Biochemist: The target is a bacterial peroxidase: MLKDAASAPLAAPELALIRYSQDLTRDPAGSSGTRVEALRASGFDDAAILAATEITAYFNFVNRIAHGLGVELEGDPS

The starting minibinder is: SLKKRYREIVKRMSKRALELMEENPSAAPLFYAGIEQRNIFPALARESENYEEVKKLVKELKEAAKNRDYKKMVEISKKLIKVVFGDQ

Folding the sequences together gives this model.
């Protein structure tokens, strides 16, 4: 077996967290109930879910401001 | 200047994110992912005397993320915020 992700069951919480953040970033009007329940299923309590949501929103907020004002950041120059 | 105002916004949001991570260390991977995606902190510190230290701290944060050491990620993130934005 050559898949490293399958050998690390503790990695599932981080993957769920990143997926949640990506989904919220890409489709903010999407099904929030399903996304929150997926985080709960991965072991996150309400405080952690809120923290994840706020952190995601904070990066979206600063990224949108940078793009809107033309402030250049590395990693995504057009 | 718009860049200076943007930096102040990022400072405030980073301090709030730190509070959230201190309460919920398991959320620290999201803070790291946000920094990594746009290389935000090195970009903000590029013209400061602390640029090399900022790059080093981001690298240390990456290593802590690989080890799933969330409390260490919070400690490194706190130092990173202080170095990028000063003691404010």
């Amino acid at each position: 077996m050559l898949k490293d992700a399958a050998s690390a069951p503790l990695a599932a919480p981080e993957l769920a967290l990143i997926r949640y953040s990506q989904d919220l970033t890409r489709d903010p009007a999407g099904s929030s109930g399903t996304r929150v329940e997926a985080l709960r299923a991965s072991g996150f309590d309400d405080a952690a879910i809120l923290a994840a949501t706020e952190i995601t929103a904070y990066f979206n907020f600063v990224n949108r401001i940078a793009h809107g004002l033309g402030v250049e950041l590395e990693g995504d120059p057009s | 200047s718009l860049k200076k105002r943007y930096r102040e916004i990022v400072k405030r949001m980073s301090k709030r994110a730190l509070e959230l991570m201190e309460e919920n260390p398991s959320a620290a991977p999201l803070f790291y992912a946000g920094i990594e995606q746009r290389n935000i902190f090195p970009a903000l510190a590029r013209e400061s005397e602390n640029y090399e230290e900022v790059k080093k701290l981001v690298k240390e944060l990456k290593e802590a993320a690989k080890n799933r050491d969330y409390k260490k990620m919070v400690e490194i993130s706190k130092k990173l915020i202080k170095v990028v934005f000063g003691d404010q």

Structural biologist: All structures and binding effects here are computed, not measured.

Biochemist: What does L30→H do in the binder's second helix, where leucine touches target L17, I18 and A52?

Structural biologist: The mutant ranks lower. Histidine hydrogen-bonds to target S21 and reaches I55 but leaves I18. This greasy patch probably prefers a nonpolar side chain.

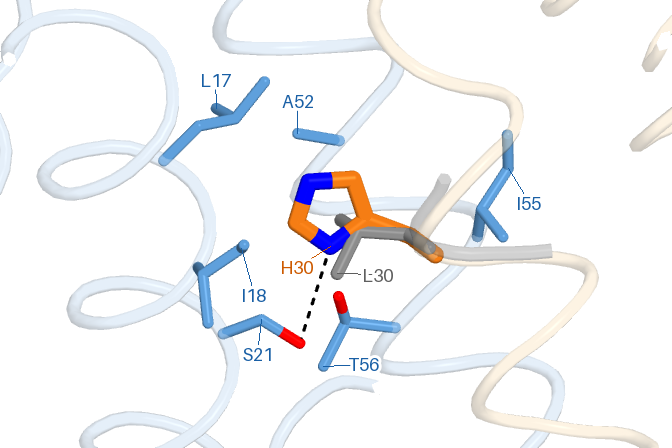
L30→H, with the old side chain gray, the new one orange, and target residues including L17, I18 and S21 blue. Dashes in these pictures mark polar contacts in a single prediction; the description keeps to bonds found in a majority of the models.

Biochemist: In helix 3, binder R46 forms a salt bridge with target E74. What about R46→V?

Structural biologist: The ranking hardly moves, so arginine stays. Valine makes no lasting contact, suggesting the bridge contributes little.

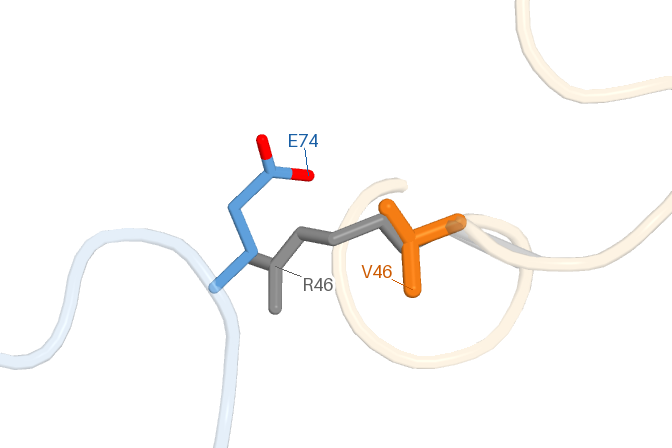
R46→V beside target E74.

Biochemist: And Y6→E/L20→V in helix 1? Tyrosine hydrogen-bonds to the target's V62 backbone and contacts V62, I65, A66, V71 and L73; leucine meets A51, E54 and I55.

Structural biologist: That is expected to reduce affinity. Valine keeps leucine's partners, but glutamate retains only target I65. A charge on this hydrophobic surface is the likelier problem, though neither substitution appears alone.

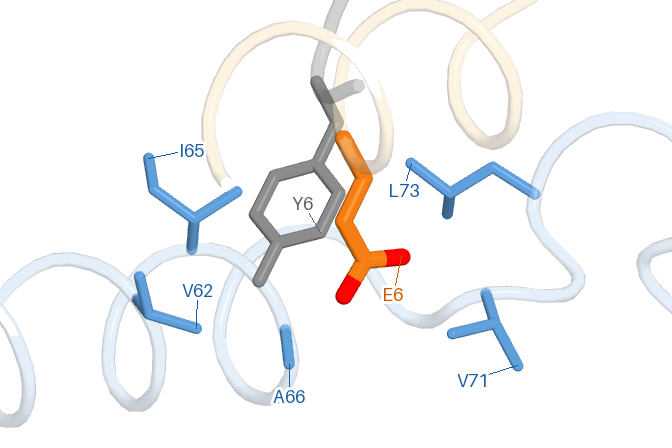
Y6→E with target V62, I65, A66, V71 and L73.

Biochemist: How does L20→F/A43→P fare? It changes the same leucine and a helix 3 alanine resting against target L73.

Structural biologist: It is inferior by the score. The binder cannot be placed reliably, so contacts offer no explanation. Proline may disturb the helix, or the ring may fit poorly.

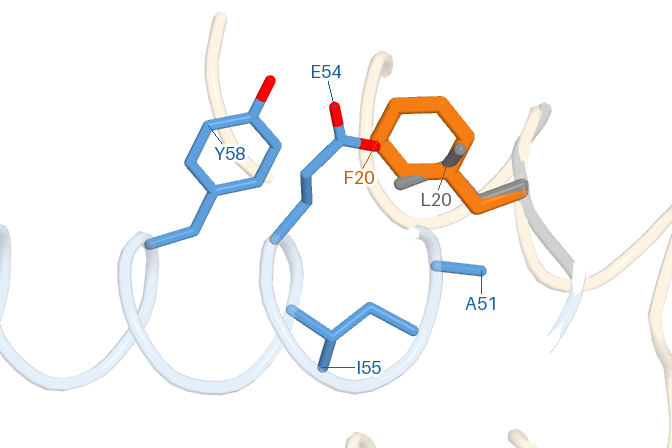
L20→F near target A51, E54, I55 and Y58.

Biochemist: Take M13→Y/G34→I. The helix 1 methionine touches target Y58 and V62, while the helix 2 glycine grazes F59.

Structural biologist: The modelled interaction gets stronger, making this the current lead. Tyrosine adds target F61 to methionine's partners, and isoleucine settles against F59. Covering more aromatic surface probably outweighs losing binder Y6's hydrogen bond and binder R16's salt bridge to target E54, but the credit cannot be divided.

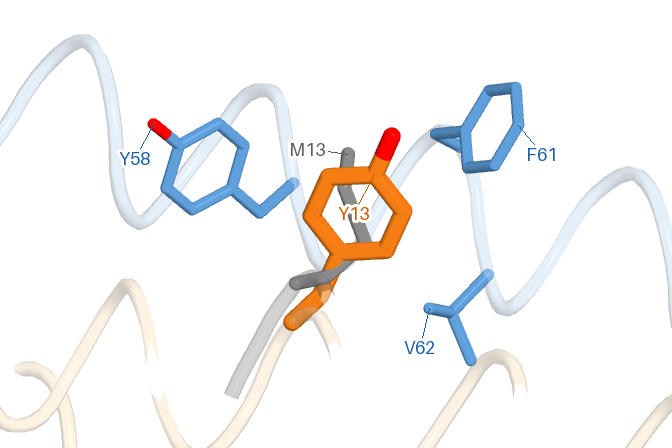
M13→Y among target Y58, F61 and V62.

Biochemist: On that background, what about L20→I/N39→F? Leucine now contacts target E54, I55 and Y58; the loop asparagine has no stable partner.

Structural biologist: The pair is expected to hurt. Isoleucine keeps those neighbours and adds target A51, phenylalanine only brushes L73, and binder N24 leaves target A48. These small shifts don't clearly explain the decline.

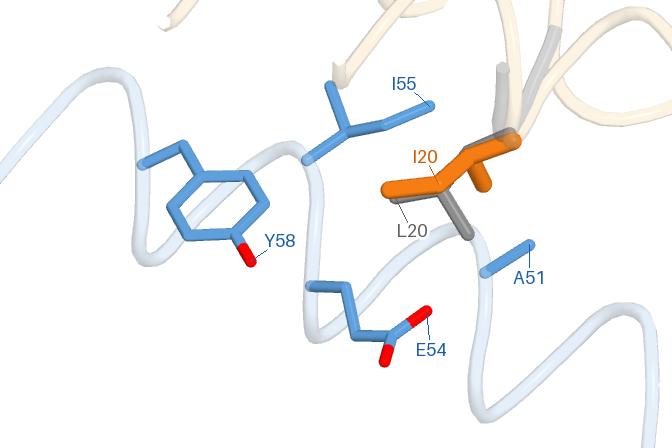
L20→I with target A51, E54, I55 and Y58.

Biochemist: Binder R46 now only skims target E74. Does R46→Q matter?

Structural biologist: It ranks about level and isn't kept. Glutamine's contact is similarly faint, again suggesting a peripheral position.

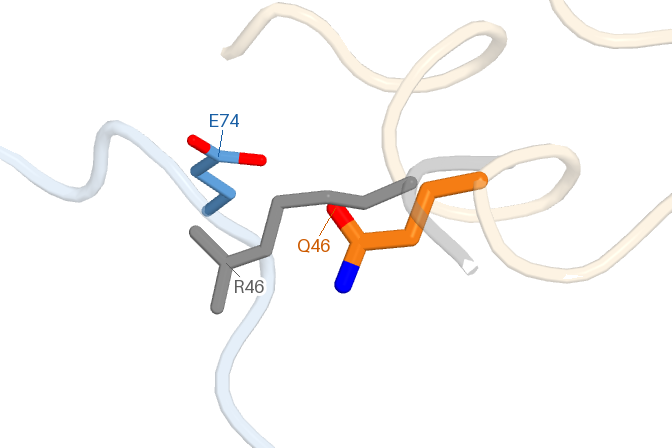
R46→Q next to target E74.

Biochemist: What happens with P29→R in helix 2, where proline lies against target E14?

Structural biologist: The modelled interaction gets much weaker. Arginine touches E14 without forming a salt bridge, while binder L20, N24 and S26 lose target Y58, A47 and F44, respectively. The compact, rigid proline may help seat this helix.

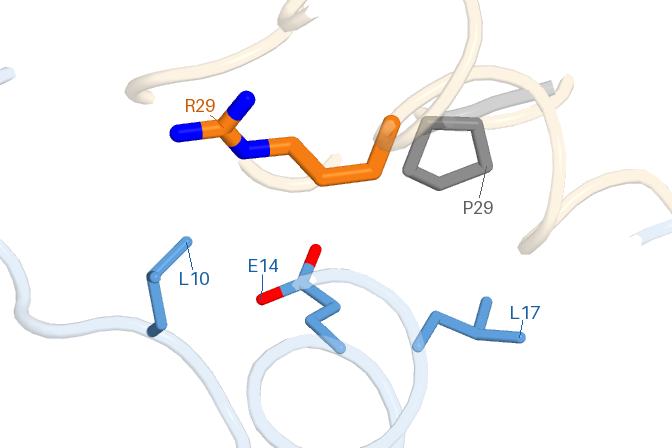
P29→R near target L10, E14 and L17.

Biochemist: And R16→P/Y70→E? The helix 1 arginine leans on target Y58, and the helix 5 tyrosine hydrogen-bonds to target E14.

Structural biologist: This mutant ranks far lower. Proline still touches Y58, but glutamate puts a negative charge beside E14. Repulsion and a proline-strained helix could both contribute.

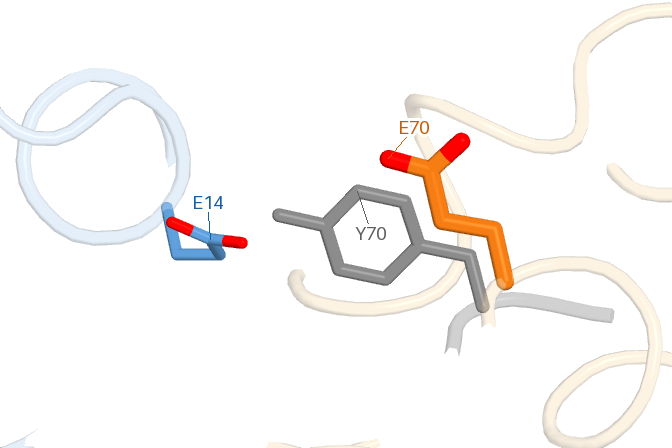
Y70→E beside target E14.

Biochemist: Consider L20→F/N24→Q. Leucine contacts target E54, I55 and Y58, and the loop asparagine contacts A47, A48 and A51.

Structural biologist: It is expected to reduce affinity sharply. Phenylalanine adds target A51, glutamine keeps only A47, and binder S26 loses target F44. The larger side chains may together unsettle the turn between helices.

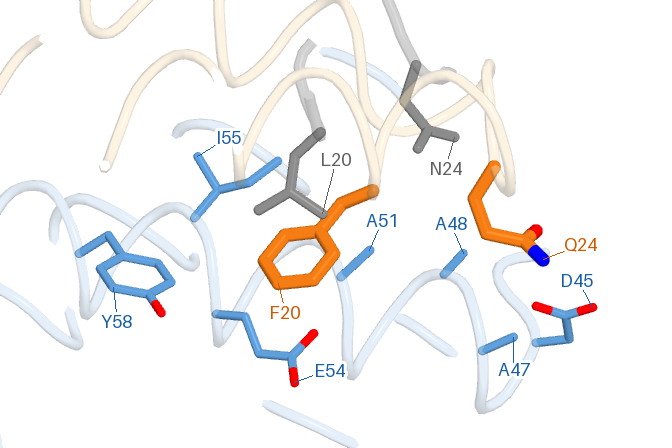
L20→F/N24→Q with target residues including A47, A51, I55 and Y58.

Biochemist: What of K3→S/Y6→L in helix 1? Lysine touches target V71, and tyrosine still spans V62, I65, A66, V71 and L73.

Structural biologist: By the score, it is inferior. Serine makes only glancing contacts, and leucine misses target V62. With the earlier glutamate mutant, this hints that position 6 needs reach as well as hydrophobicity.

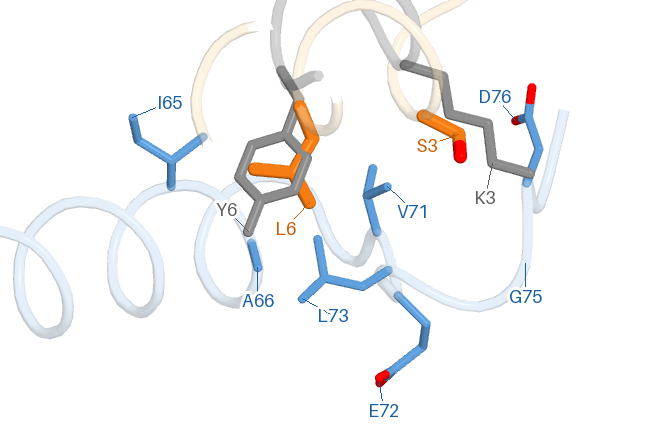
K3→S/Y6→L near target residues including I65, A66, V71 and L73.

Biochemist: How about N24→V alone, in the loop facing target A47, A48 and A51?

Structural biologist: Predicted affinity is essentially unchanged, and the current lead stands. Valine touches all three alanines, so asparagine's amide seems dispensable.

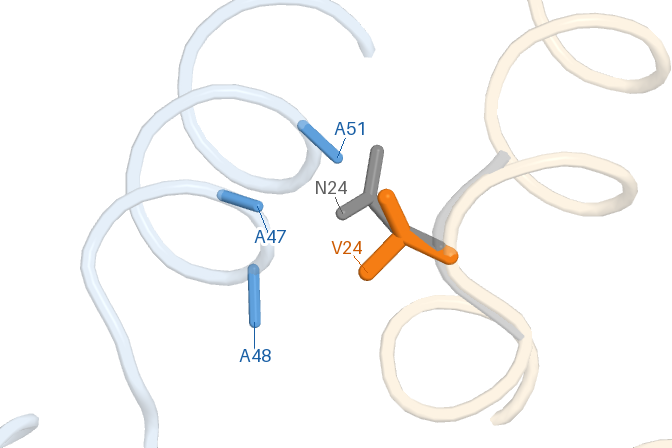
N24→V facing target A47, A48 and A51.

Biochemist: And N24→F/R68→K, changing that asparagine and a loop arginine salt-bridged to target E14?

Structural biologist: That is expected to hurt considerably. Phenylalanine now meets target F44 and A48, while lysine, despite its charge, holds no consistent contact. Either the ring's bulk or the lost bridge could be responsible.

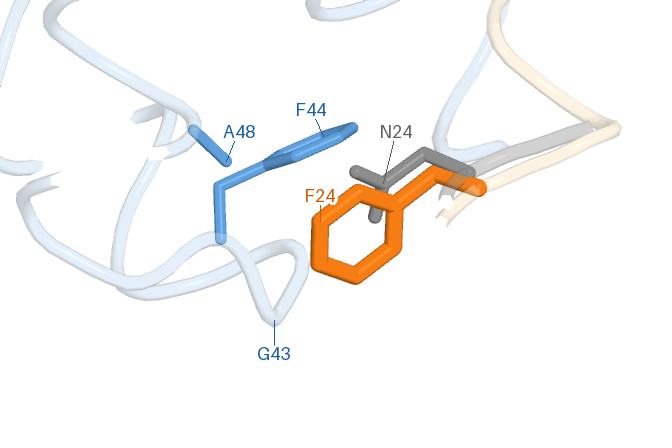
N24→F near target G43, F44 and A48, with the old binder overlaid on the new pose.

Biochemist: In helix 2, binder S26 touches target F44, and binder P29 touches target E14. What does S26→W/P29→Y do?

Structural biologist: It is far inferior by the score. Tryptophan reaches target L17, F44, A48 and A51, and tyrosine reaches E14 and I18. However, the binder shifts and sheds contacts with target F61, Y58 and A47, suggesting that the rings fit only at the wider interface's expense.

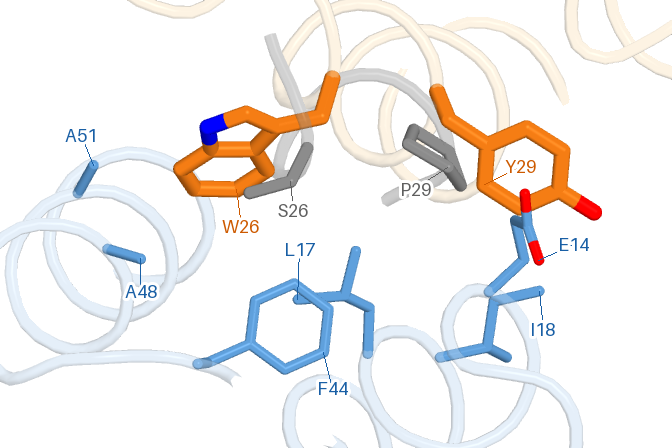
S26→W/P29→Y among target residues including E14, L17, I18 and F44.

Biochemist: What about L20→A/R38→V? Leucine covers target E54, I55 and Y58; the helix 2 arginine hydrogen-bonds to N63.

Structural biologist: The modelled interaction stays about the same, and neither substitution is kept. Alanine touches only target A51, and valine scarcely reaches N63. The contacts don't explain why these losses cost so little.

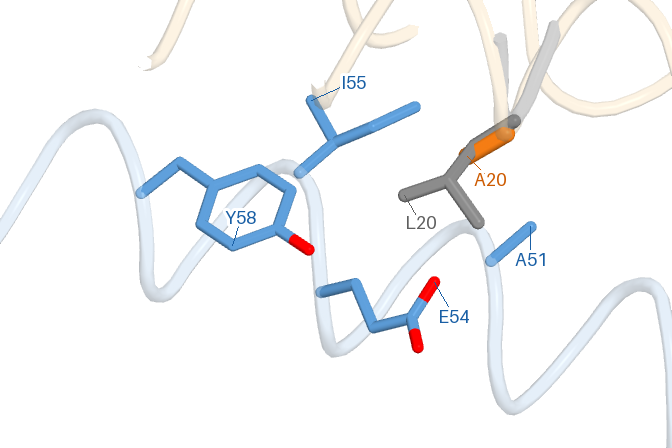
L20→A with target A51, E54, I55 and Y58.

Biochemist: And R16→A/Q37→K? Arginine rests on target Y58, while the helix 2 glutamine has no regular target partner.

Structural biologist: This ranks higher and becomes the current lead. Alanine still touches Y58 and lysine finds no steady partner, so the contacts give no reason. Alanine's preference for helices or longer-range electrostatics might contribute.

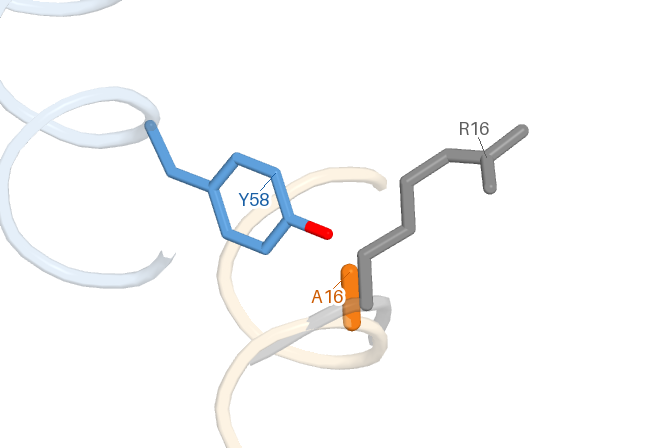
R16→A beside target Y58.

Biochemist: How does A27→S/R38→A compare? The helix 2 alanine lightly brushes target L17, A51 and I55, and arginine hydrogen-bonds to N63.

Structural biologist: The modelled interaction gets weaker. Serine's contacts remain faint, position 38 disengages, and binder A43 loses target L73. Since replacing this arginine is tolerated in the earlier pair, a hydroxyl in nonpolar surroundings is a plausible, unproven cause.

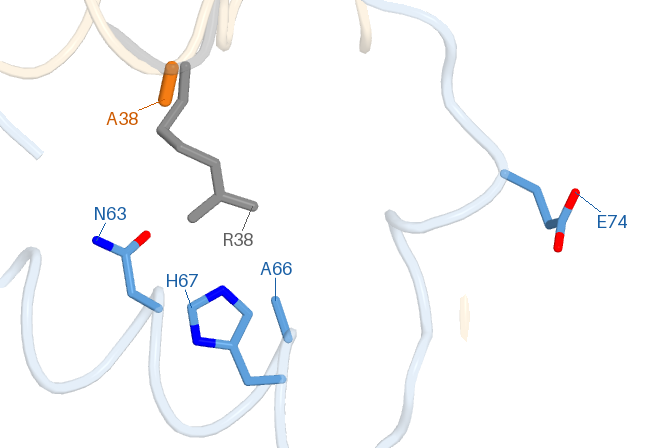
R38→A near target N63, A66, H67 and E74.

Biochemist: What does A27→L do at that same spot, just within reach of target L17, A51 and I55?

Structural biologist: It is expected to enhance affinity and is carried forward. Leucine nestles against target A52 and I55, probably filling hydrophobic space that alanine leaves open. That apparently outweighs binder N24 losing target A47, A48 and A51.

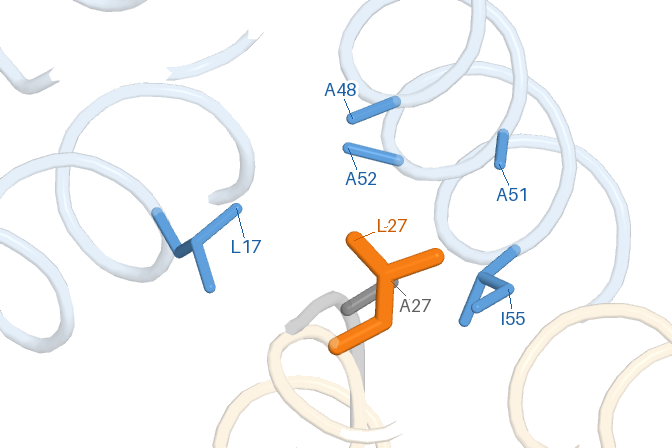
A27→L among target L17, A48, A51, A52 and I55.

Biochemist: Which design is best overall?

Structural biologist: The one carrying M13→Y/R16→A/A27→L/G34→I/Q37→K, which ranks far higher than the start and has a confidently predicted interface: SLKKRYREIVKRYSKAALELMEENPSLAPLFYAIIEKRNIFPALARESENYEEVKKLVKELKEAAKNRDYKKMVEISKKLIKVVFGDQ

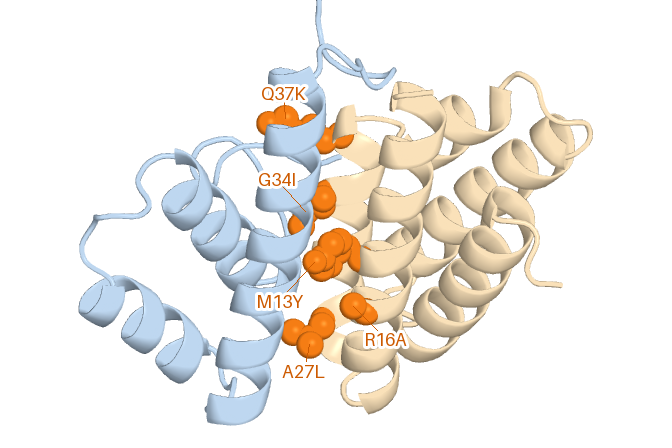
The final complex, with the target pale blue, the binder pale orange and the substituted side chains as orange spheres.

Biochemist: So what does this target want from a binder?

Structural biologist: The predictions favor well-fitted hydrophobic coverage of its helices. Binder aromatics Y6 and Y13 cover the target surface around Y58, F61, V62 and A66. Binder F31, I34 and I40 gather on target F59, while aliphatic binder L27 and L30 cover target A52 and I55. Of the retained substitutions, only A27→L shows its benefit in isolation.

Around target E14, they favor keeping the binder's compact P29, positive R68 and hydrogen-bonding Y70. Binder A16 and K37 are favored as a pair, position 46 is forgiving, and position 24 accepts valine.

They disfavor histidine at binder position 30 and arginine at 29. Less certainly, because the evidence comes from paired substitutions, they argue against acids at 6 or 70, serine at 27, prolines at 16 or 43, and large rings at 20, 24, 26 or 29, even where those rings add contacts.